Interviewer: What is the target, and where does the binder sit?

Designer: It is a copper-binding protein from Pelistega europaea, possibly just one domain of it. The binder, a nanobody, sits mainly against its strands, where a basic patch lies beside a less charged surface. The effects we discuss come from a structural model, so they are plausible predictions that no experiment has checked.

Interviewer: The target sequence is MKTALLVATASLSAVVYAQQQTTIKGEVRRIDLDKGKIAIKQDAVSDFKLPAMTLMYEVNKGLLNGVKAGDKVKFTATQQNNRYIINEIKVDN

The starting nanobody is QVQLVESGGGLVQPGRSLRLSCAASGYTDSDLNKAWYRQAPGKQRELVASILDDGDADYADSVKGRFTISRDNGKNTVYLQMNSLKPEDTAVYYCNVVFLKYWGQGTQVTVSS

The two are predicted to dock like this:
Amino acid sequence: MKTALLVATASLSAVVYAQQQTTIKGEVRRIDLDKGKIAIKQDAVSDFKLPAMTLMYEVNKGLLNGVKAGDKVKFTATQQNNRYIINEIKVDN
Amino acid sequence: QVQLVESGGGLVQPGRSLRLSCAASGYTDSDLNKAWYRQAPGKQRELVASILDDGDADYADSVKGRFTISRDNGKNTVYLQMNSLKPEDTAVYYCNVVFLKYWGQGTQVTVSS
């Protein structure tokens, strides 16, 4: 009984490794420019399964122009394994 | 290799206190968030408290005013002081660095009359 070679082609869905990216609101608590890090007290992020908390993000220094402690911000971030990385950040006025 | 060892759990009556400790080894961690999580039977693991390298801390609403997270960077240790314990605090408590995927055995806290 040889009926089944046609089934094998459906099993390889390409796992989309699109880094999960989401938009987050928060308040800047601390900037460590030398290390490229920023601590943000953020709203809960359901896409990352995170509660409201202060979280340390990695960020390129060039994205922080005009951003200072105390600012309310809207930003996008990616979770990649054990890293949280800011992609864009703006002061939210 | 990272090892996280939780201790300090136990069986206590409501209104009593416990202090949990977490010793970390094999890990250099002064710059990272540290946290306590808990998992009650039949529930998802939830964040209880987190603390930054400078001592800035956040808490779940259910524990604010009763629990205090602290850290001793010199001993690579994080603590959770749990006051005014309630039956709803019954869970296995885990410490973690926010980004690690590995979990220790945890320490059981049971609050029951």
């Amino acid at each position: 009984m040889k009926t089944a070679l046609l089934v094998a082609t459906a099993s390889l869905s390409a796992v989309v490794y699109a880094q999960q990216q989401t938009t987050i609101k928060g308040e800047v608590r601390r900037i460590d420019l030398d290390k490229g890090k920023i601590a943000i007290k953020q709203d809960a992020v359901s896409d990352f399964k995170l509660p409201a908390m202060t979280l340390m993000y990695e960020v390129n220094k060039g994205l922080l122009n005009g951003v200072k402690a105390g600012d309310k911000v809207k930003f996008t971030a990616t979770q990649q394994n054990n890293r949280y990385i800011i992609n864009e950040i703006k002061v939210d006025n | 290799q990272v090892q996280l060892v939780e201790s300090g759990g136990g069986l206590v009556q409501p209104g009593r206190s416990l202090r949990l400790s977490c010793a970390a080894s094999g890990y250099t961690d002064s710059d990272l968030n540290k946290a306590w999580y808990r998992q009650a039977p039949g529930k998802q693991r939830e964040l209880v408290a987190s603390i930054l390298d400078d001592g800035d801390a956040d808490y779940a609403d259910s524990v604010k005013g009763r629990f205090t997270i602290s850290r001793d960077n010199g001993k690579n240790t994080v603590y959770l002081q749990m006051n005014s314990l309630k039956p709803e605090d019954t869970a296995v408590y885990y410490c973690n660095v926010v980004f690690l995927k590995y979990w220790g055995q945890g320490t059981q806290v049971t609050v029951s009359s």

Numbering runs sequentially along each chain, with no antibody scheme. How do the two meet?

Designer: Nanobody aspartates form salt bridges with the target: D31 with K35, D53 and D54 with R30, D56 with R29, and D58 with K41. Binder N33 and D58 hydrogen-bond to the backbone of target T54. Binder L47, L52 and F99 supply nonpolar contacts.

Interviewer: What does N33L+D54E, in the nanobody's CDR1 and CDR2, do?

Designer: It scores below the start and cannot be placed confidently on the target. Leucine cannot make N33's hydrogen bond, while glutamate keeps D54's charge but changes its reach toward target R30. Either could be responsible.

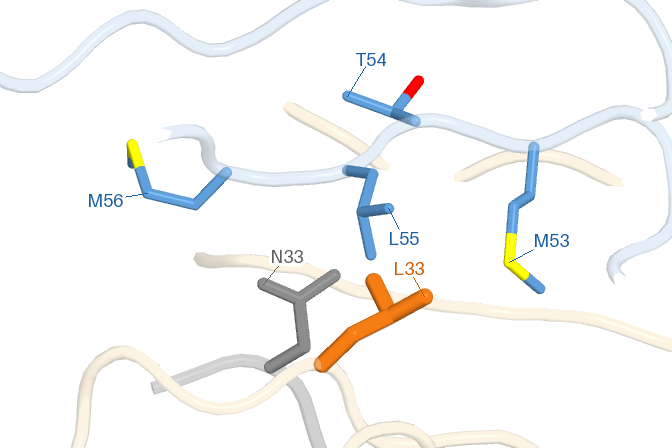
N33L beside target M53, T54, L55 and M56, with the old side chain gray, the new one orange and target residues blue. Each close-up shows one of several predicted models, with close polar atoms joined by dashes; the description keeps to bonds found in a majority of the models.

Interviewer: And D29F, in CDR1?

Designer: It is predicted to bind worse than the start, with an uncertain placement. Binder D29 has no stable contact here, so the contacts offer no explanation. Losing negative charge near a basic surface may matter.

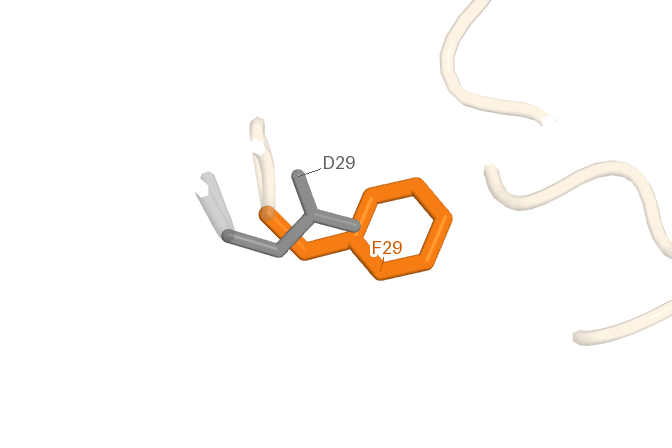
D29F overlaid on the earlier pose, with no target residue near enough to draw.

Interviewer: What about L52R+D53S, both in CDR2?

Designer: Predicted affinity decreases sharply from the start, and no reliable pose emerges. Binder L52 rests against target T54, and D53 pairs with R30. Adding a positive charge while removing a negative one probably suits this arginine-bearing patch poorly, though the edits are not separated.

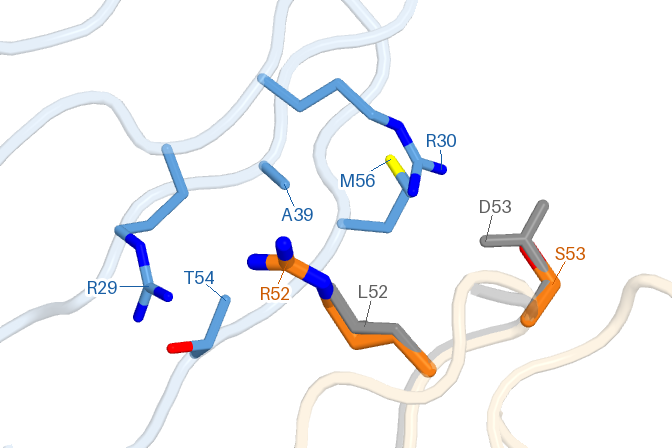
L52R+D53S overlaid on the earlier pose, near target R29, R30, A39, T54 and M56.

Interviewer: How does D54Q+F99Q, in CDR2 and CDR3, compare?

Designer: It scores above the start and becomes the best design so far. Q54 still touches target R30, without the salt bridge. Where F99 lies against target L55, N82 and Y84, the polar Q99 keeps only Y84. The pose shifts: binder D56 switches from target R29 to R30, V98 meets M53, and D53 approaches the like-charged D32. The new seating may be the benefit, but neither edit can take sole credit.

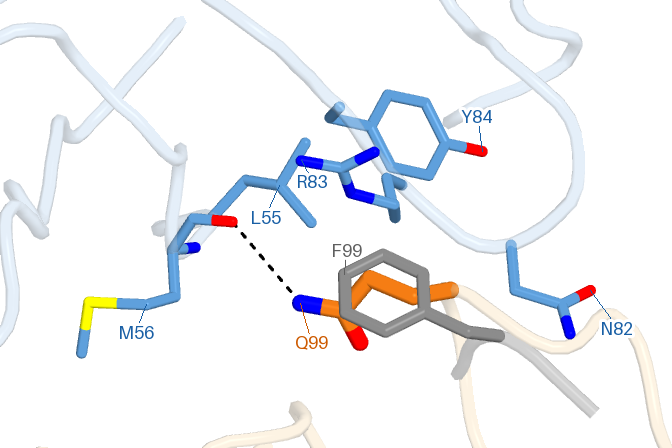
F99Q among target L55, M56, N82, R83 and Y84.

Interviewer: On that design, what does N33L+D56E do?

Designer: It is expected to hurt. E56, in CDR2, preserves the salt bridge to target R30. L33 touches target M53 and L55 but gives up N33's hydrogen bonds to the T54 and M56 backbone. Nonpolar contact may be a poor substitute for those bonds, although E56 could contribute too.

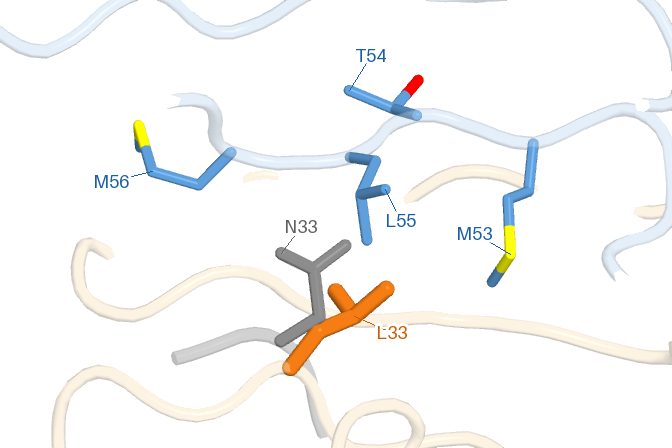
N33L alongside target M53, T54, L55 and M56.

Interviewer: And D31E, in CDR1?

Designer: Predicted affinity increases, making this the best design so far. Both acids form salt bridges with target K35 and K37. Glutamate's extra carbon may let the rest of the binder settle differently: L52 now touches target T54 and M56, and D58 pairs with R29, although N33 eases away from L55.

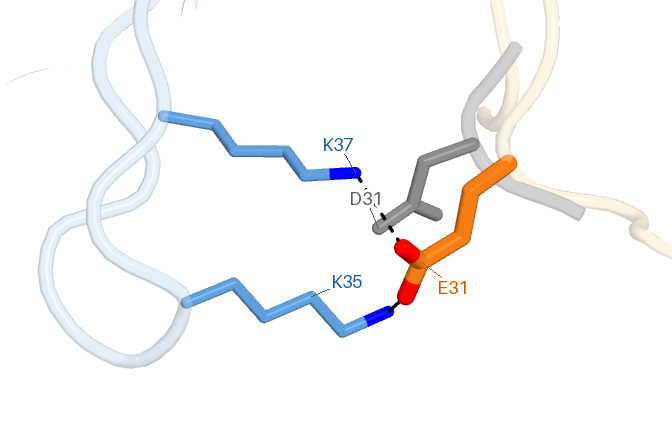
D31E with target K35 and K37.

Interviewer: What happens with N33F alone?

Designer: It scores far below the best design so far. N33 only grazes target T54, L55 and M56 in that design, and the ring likewise makes only faint contact, with M53 and T54. Binder E31 loses target K35 and V98 loses M53. Despite new polar contacts in CDR2, the bulk seems to disturb the surrounding fit.

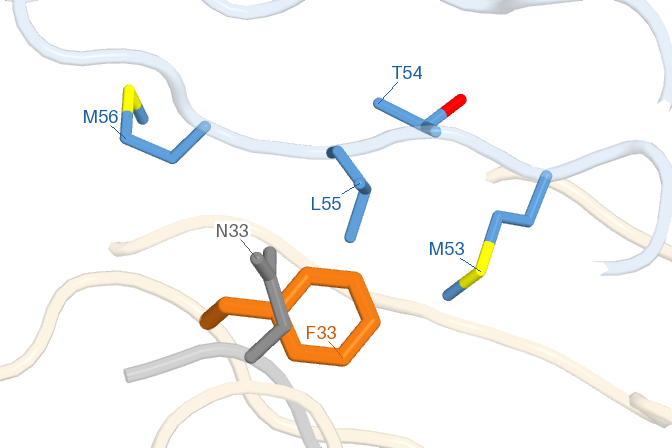
N33F near target M53, T54, L55 and M56.

Interviewer: And N33F+D56L?

Designer: This variant is predicted to bind worse than the best design so far. F33 now nestles against target A39, T54, L55 and M56. L56 touches target R29 and R30 but cannot keep the aspartate's salt bridge, and binder L52 and Q54 lose contact with T54 and R30, respectively. The added nonpolar contact apparently does not cover the losses.

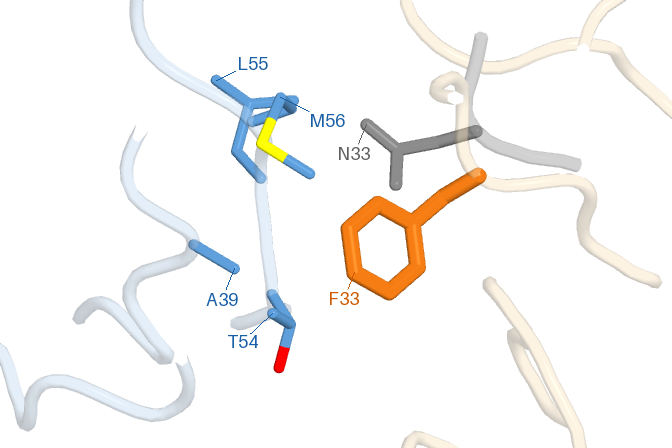
N33F with target A39, T54, L55 and M56.

Interviewer: What about N33Y?

Designer: It is expected to hurt considerably. Tyrosine lies against target L55 and M56, but binder E31 loses K35, L52 loses M56, and D58 trades R29 for K41. As with phenylalanine, a large ring may prevent neighboring residues from sitting well.

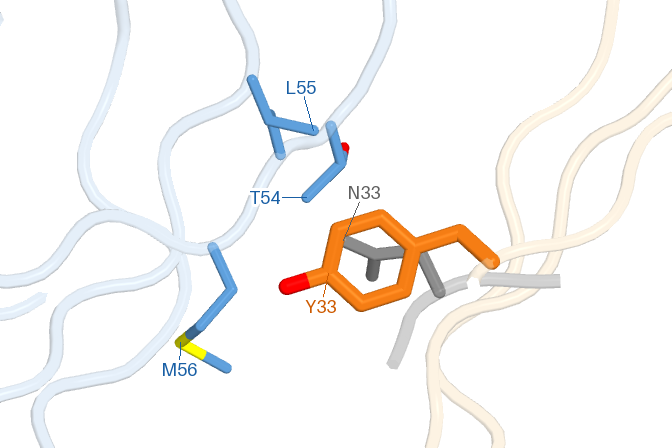
N33Y beside target T54, L55 and M56.

Interviewer: How does Q54D+L100R, in CDR2 and CDR3, fare?

Designer: It is predicted to bind better and becomes the best design so far. Restoring D54 restores its salt bridge with target R30. L100 simply touches target N82, whereas R100 hydrogen-bonds to its backbone. Binder D29 also gains a salt bridge with target K37, while D56 loses R30, D58 loses R29, and E31 nears the like-charged D32. Both edits add a polar bond, so either or both could help.

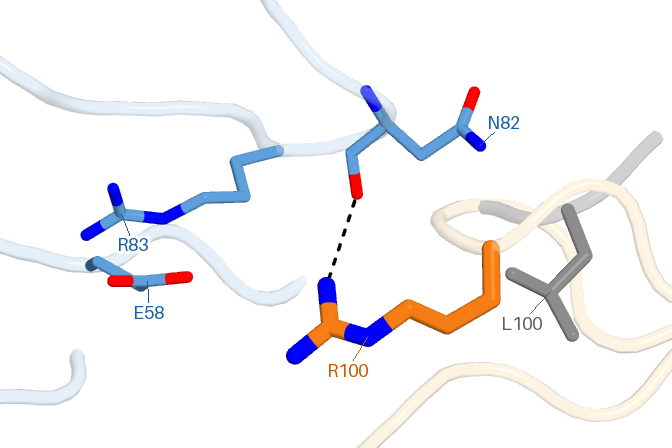
L100R near target E58, N82 and R83.

Interviewer: And K101Q, next along CDR3?

Designer: Predicted affinity is essentially unchanged, so the edit is not kept. K101 touches target N82 and hydrogen-bonds to Y84, while glutamine just brushes N82. Those contacts may be dispensable, or a new salt bridge from binder D58 to target K41 may compensate.

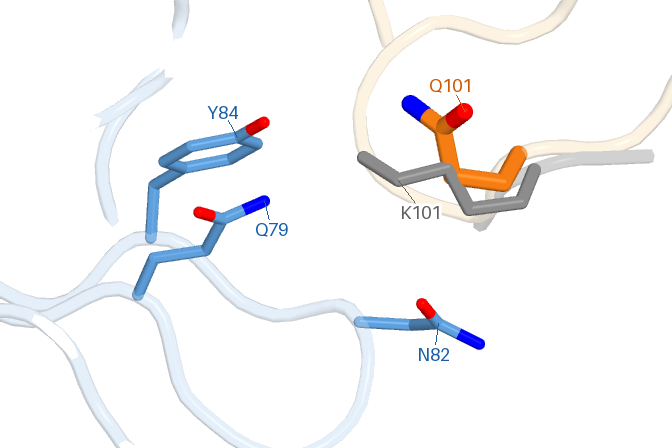
K101Q with target Q79, N82 and Y84.

Interviewer: What does R100Q do?

Designer: Predicted affinity decreases steeply. The shorter, neutral glutamine loses the hydrogen bond to the target's N82 backbone, and over in CDR1, D29 loses its salt bridge with target K37. This single edit suggests that arginine helps set the position of the whole binder.

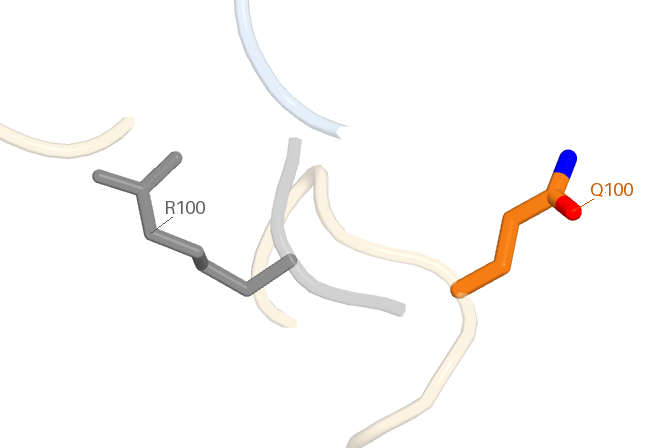
R100Q with the old binder overlaid on the new pose and no target residue near enough to draw.

Interviewer: What about N33F+A57T, in CDR1 and CDR2?

Designer: It scores well below the best design so far, with no dependable pose. In that design N33 touches target M53 and L55 and hydrogen-bonds to the T54 and M56 backbone, which a phenyl ring cannot do. A57 has no lasting contact. The ring is the likelier cause, given N33F alone, but threonine may contribute.

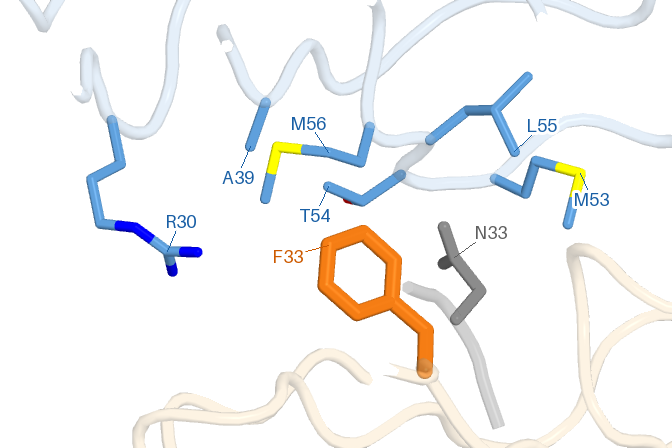
N33F amid target R30, A39, M53, T54, L55 and M56.

Interviewer: And N33D+K101R?

Designer: It scores about level with the best design so far and is not carried forward. D33 keeps the hydrogen bond to the target's M56 backbone, and R101 bonds to Q79 instead of Y84. Binder D29 loses target K37, while D58 gains R29 and framework Y37 meets P51. A small polar residue seems acceptable at 33, though the edits could offset each other.

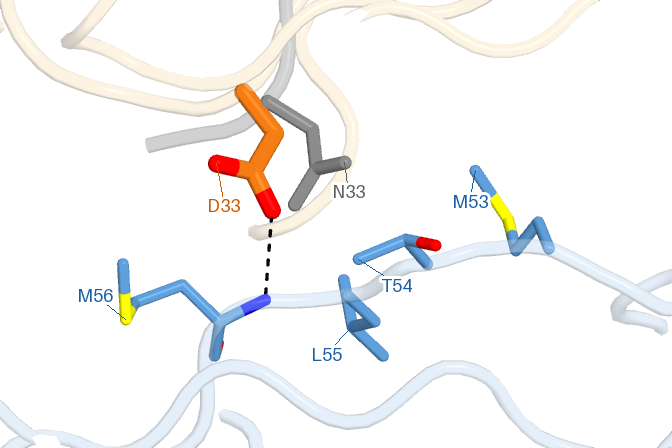
N33D beside target M53, T54, L55 and M56.

Interviewer: What does K34L, in CDR1, do?

Designer: It is predicted to bind much worse. Neither lysine nor leucine makes a persistent target contact, yet neighboring N33 loses its hold on target M53, L55 and the M56 backbone. K34 may support the local shape that presents N33.

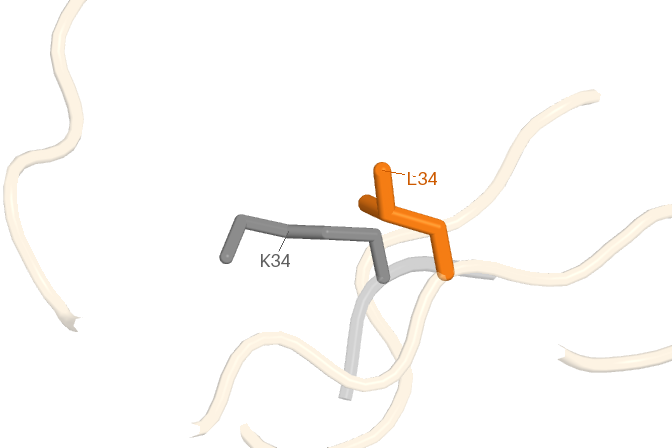
K34L, with no target residue near enough to draw.

Interviewer: And D29F+D56L?

Designer: It scores far below the best design so far. There, binder D29 pairs with target K37 and D56 with R29. F29 finds no stable partner, and L56 touches R29 without balancing its charge. Losing both salt bridges is a likely cause, even though binder D58 picks up R29.

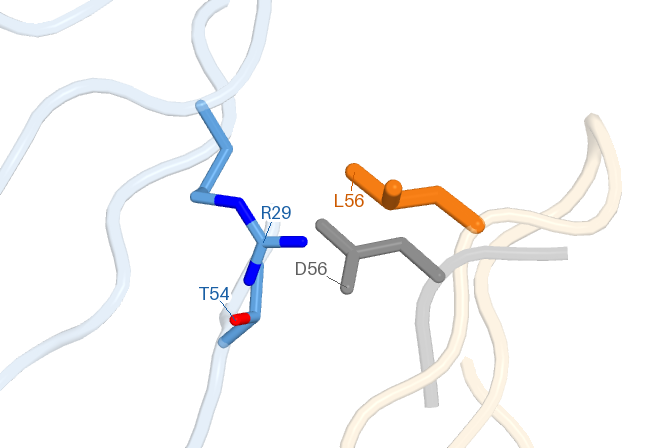
D56L near target R29 and T54.

Interviewer: Which design comes out best overall?

Designer: The one carrying D31E+F99Q+L100R, with position 54 back at its original aspartate. It scores far above the start, and its modelled interface is confident. Q99 now touches target L55 and Y84 and hydrogen-bonds to the M56 backbone.

Its sequence is QVQLVESGGGLVQPGRSLRLSCAASGYTDSELNKAWYRQAPGKQRELVASILDDGDADYADSVKGRFTISRDNGKNTVYLQMNSLKPEDTAVYYCNVVQRKYWGQGTQVTVSS

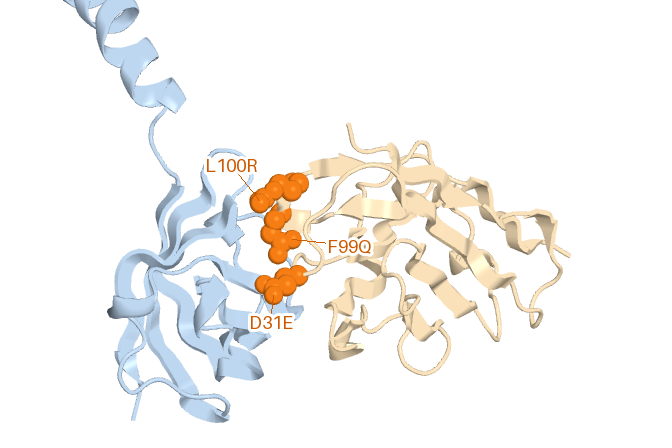
The whole final complex, with the target pale blue, the binder pale orange and side chains that differ from the start as orange spheres.

Interviewer: What does this target want from a binder?

Designer: The predictions favor acids facing its basic patch: binder D29 and E31 toward target K35 and K37, and D53, D54 and D56 toward R29 and R30. Along the target strand from M53 to M56, they favor polar side chains that bond to the backbone, namely N33, D58 and Q99, with L47, L52 and V98 providing nonpolar contact nearby. They favor arginine at binder position 100, reaching the target's N82 backbone, and keeping K34 despite its lack of direct contact. Position 101 appears tolerant.

They disfavor aromatic rings at binder position 33, and probably leucine there too. Variants that replace the acids at 29 or 56 with hydrophobic residues, or make CDR2 more positive through L52R+D53S, also lose predicted affinity.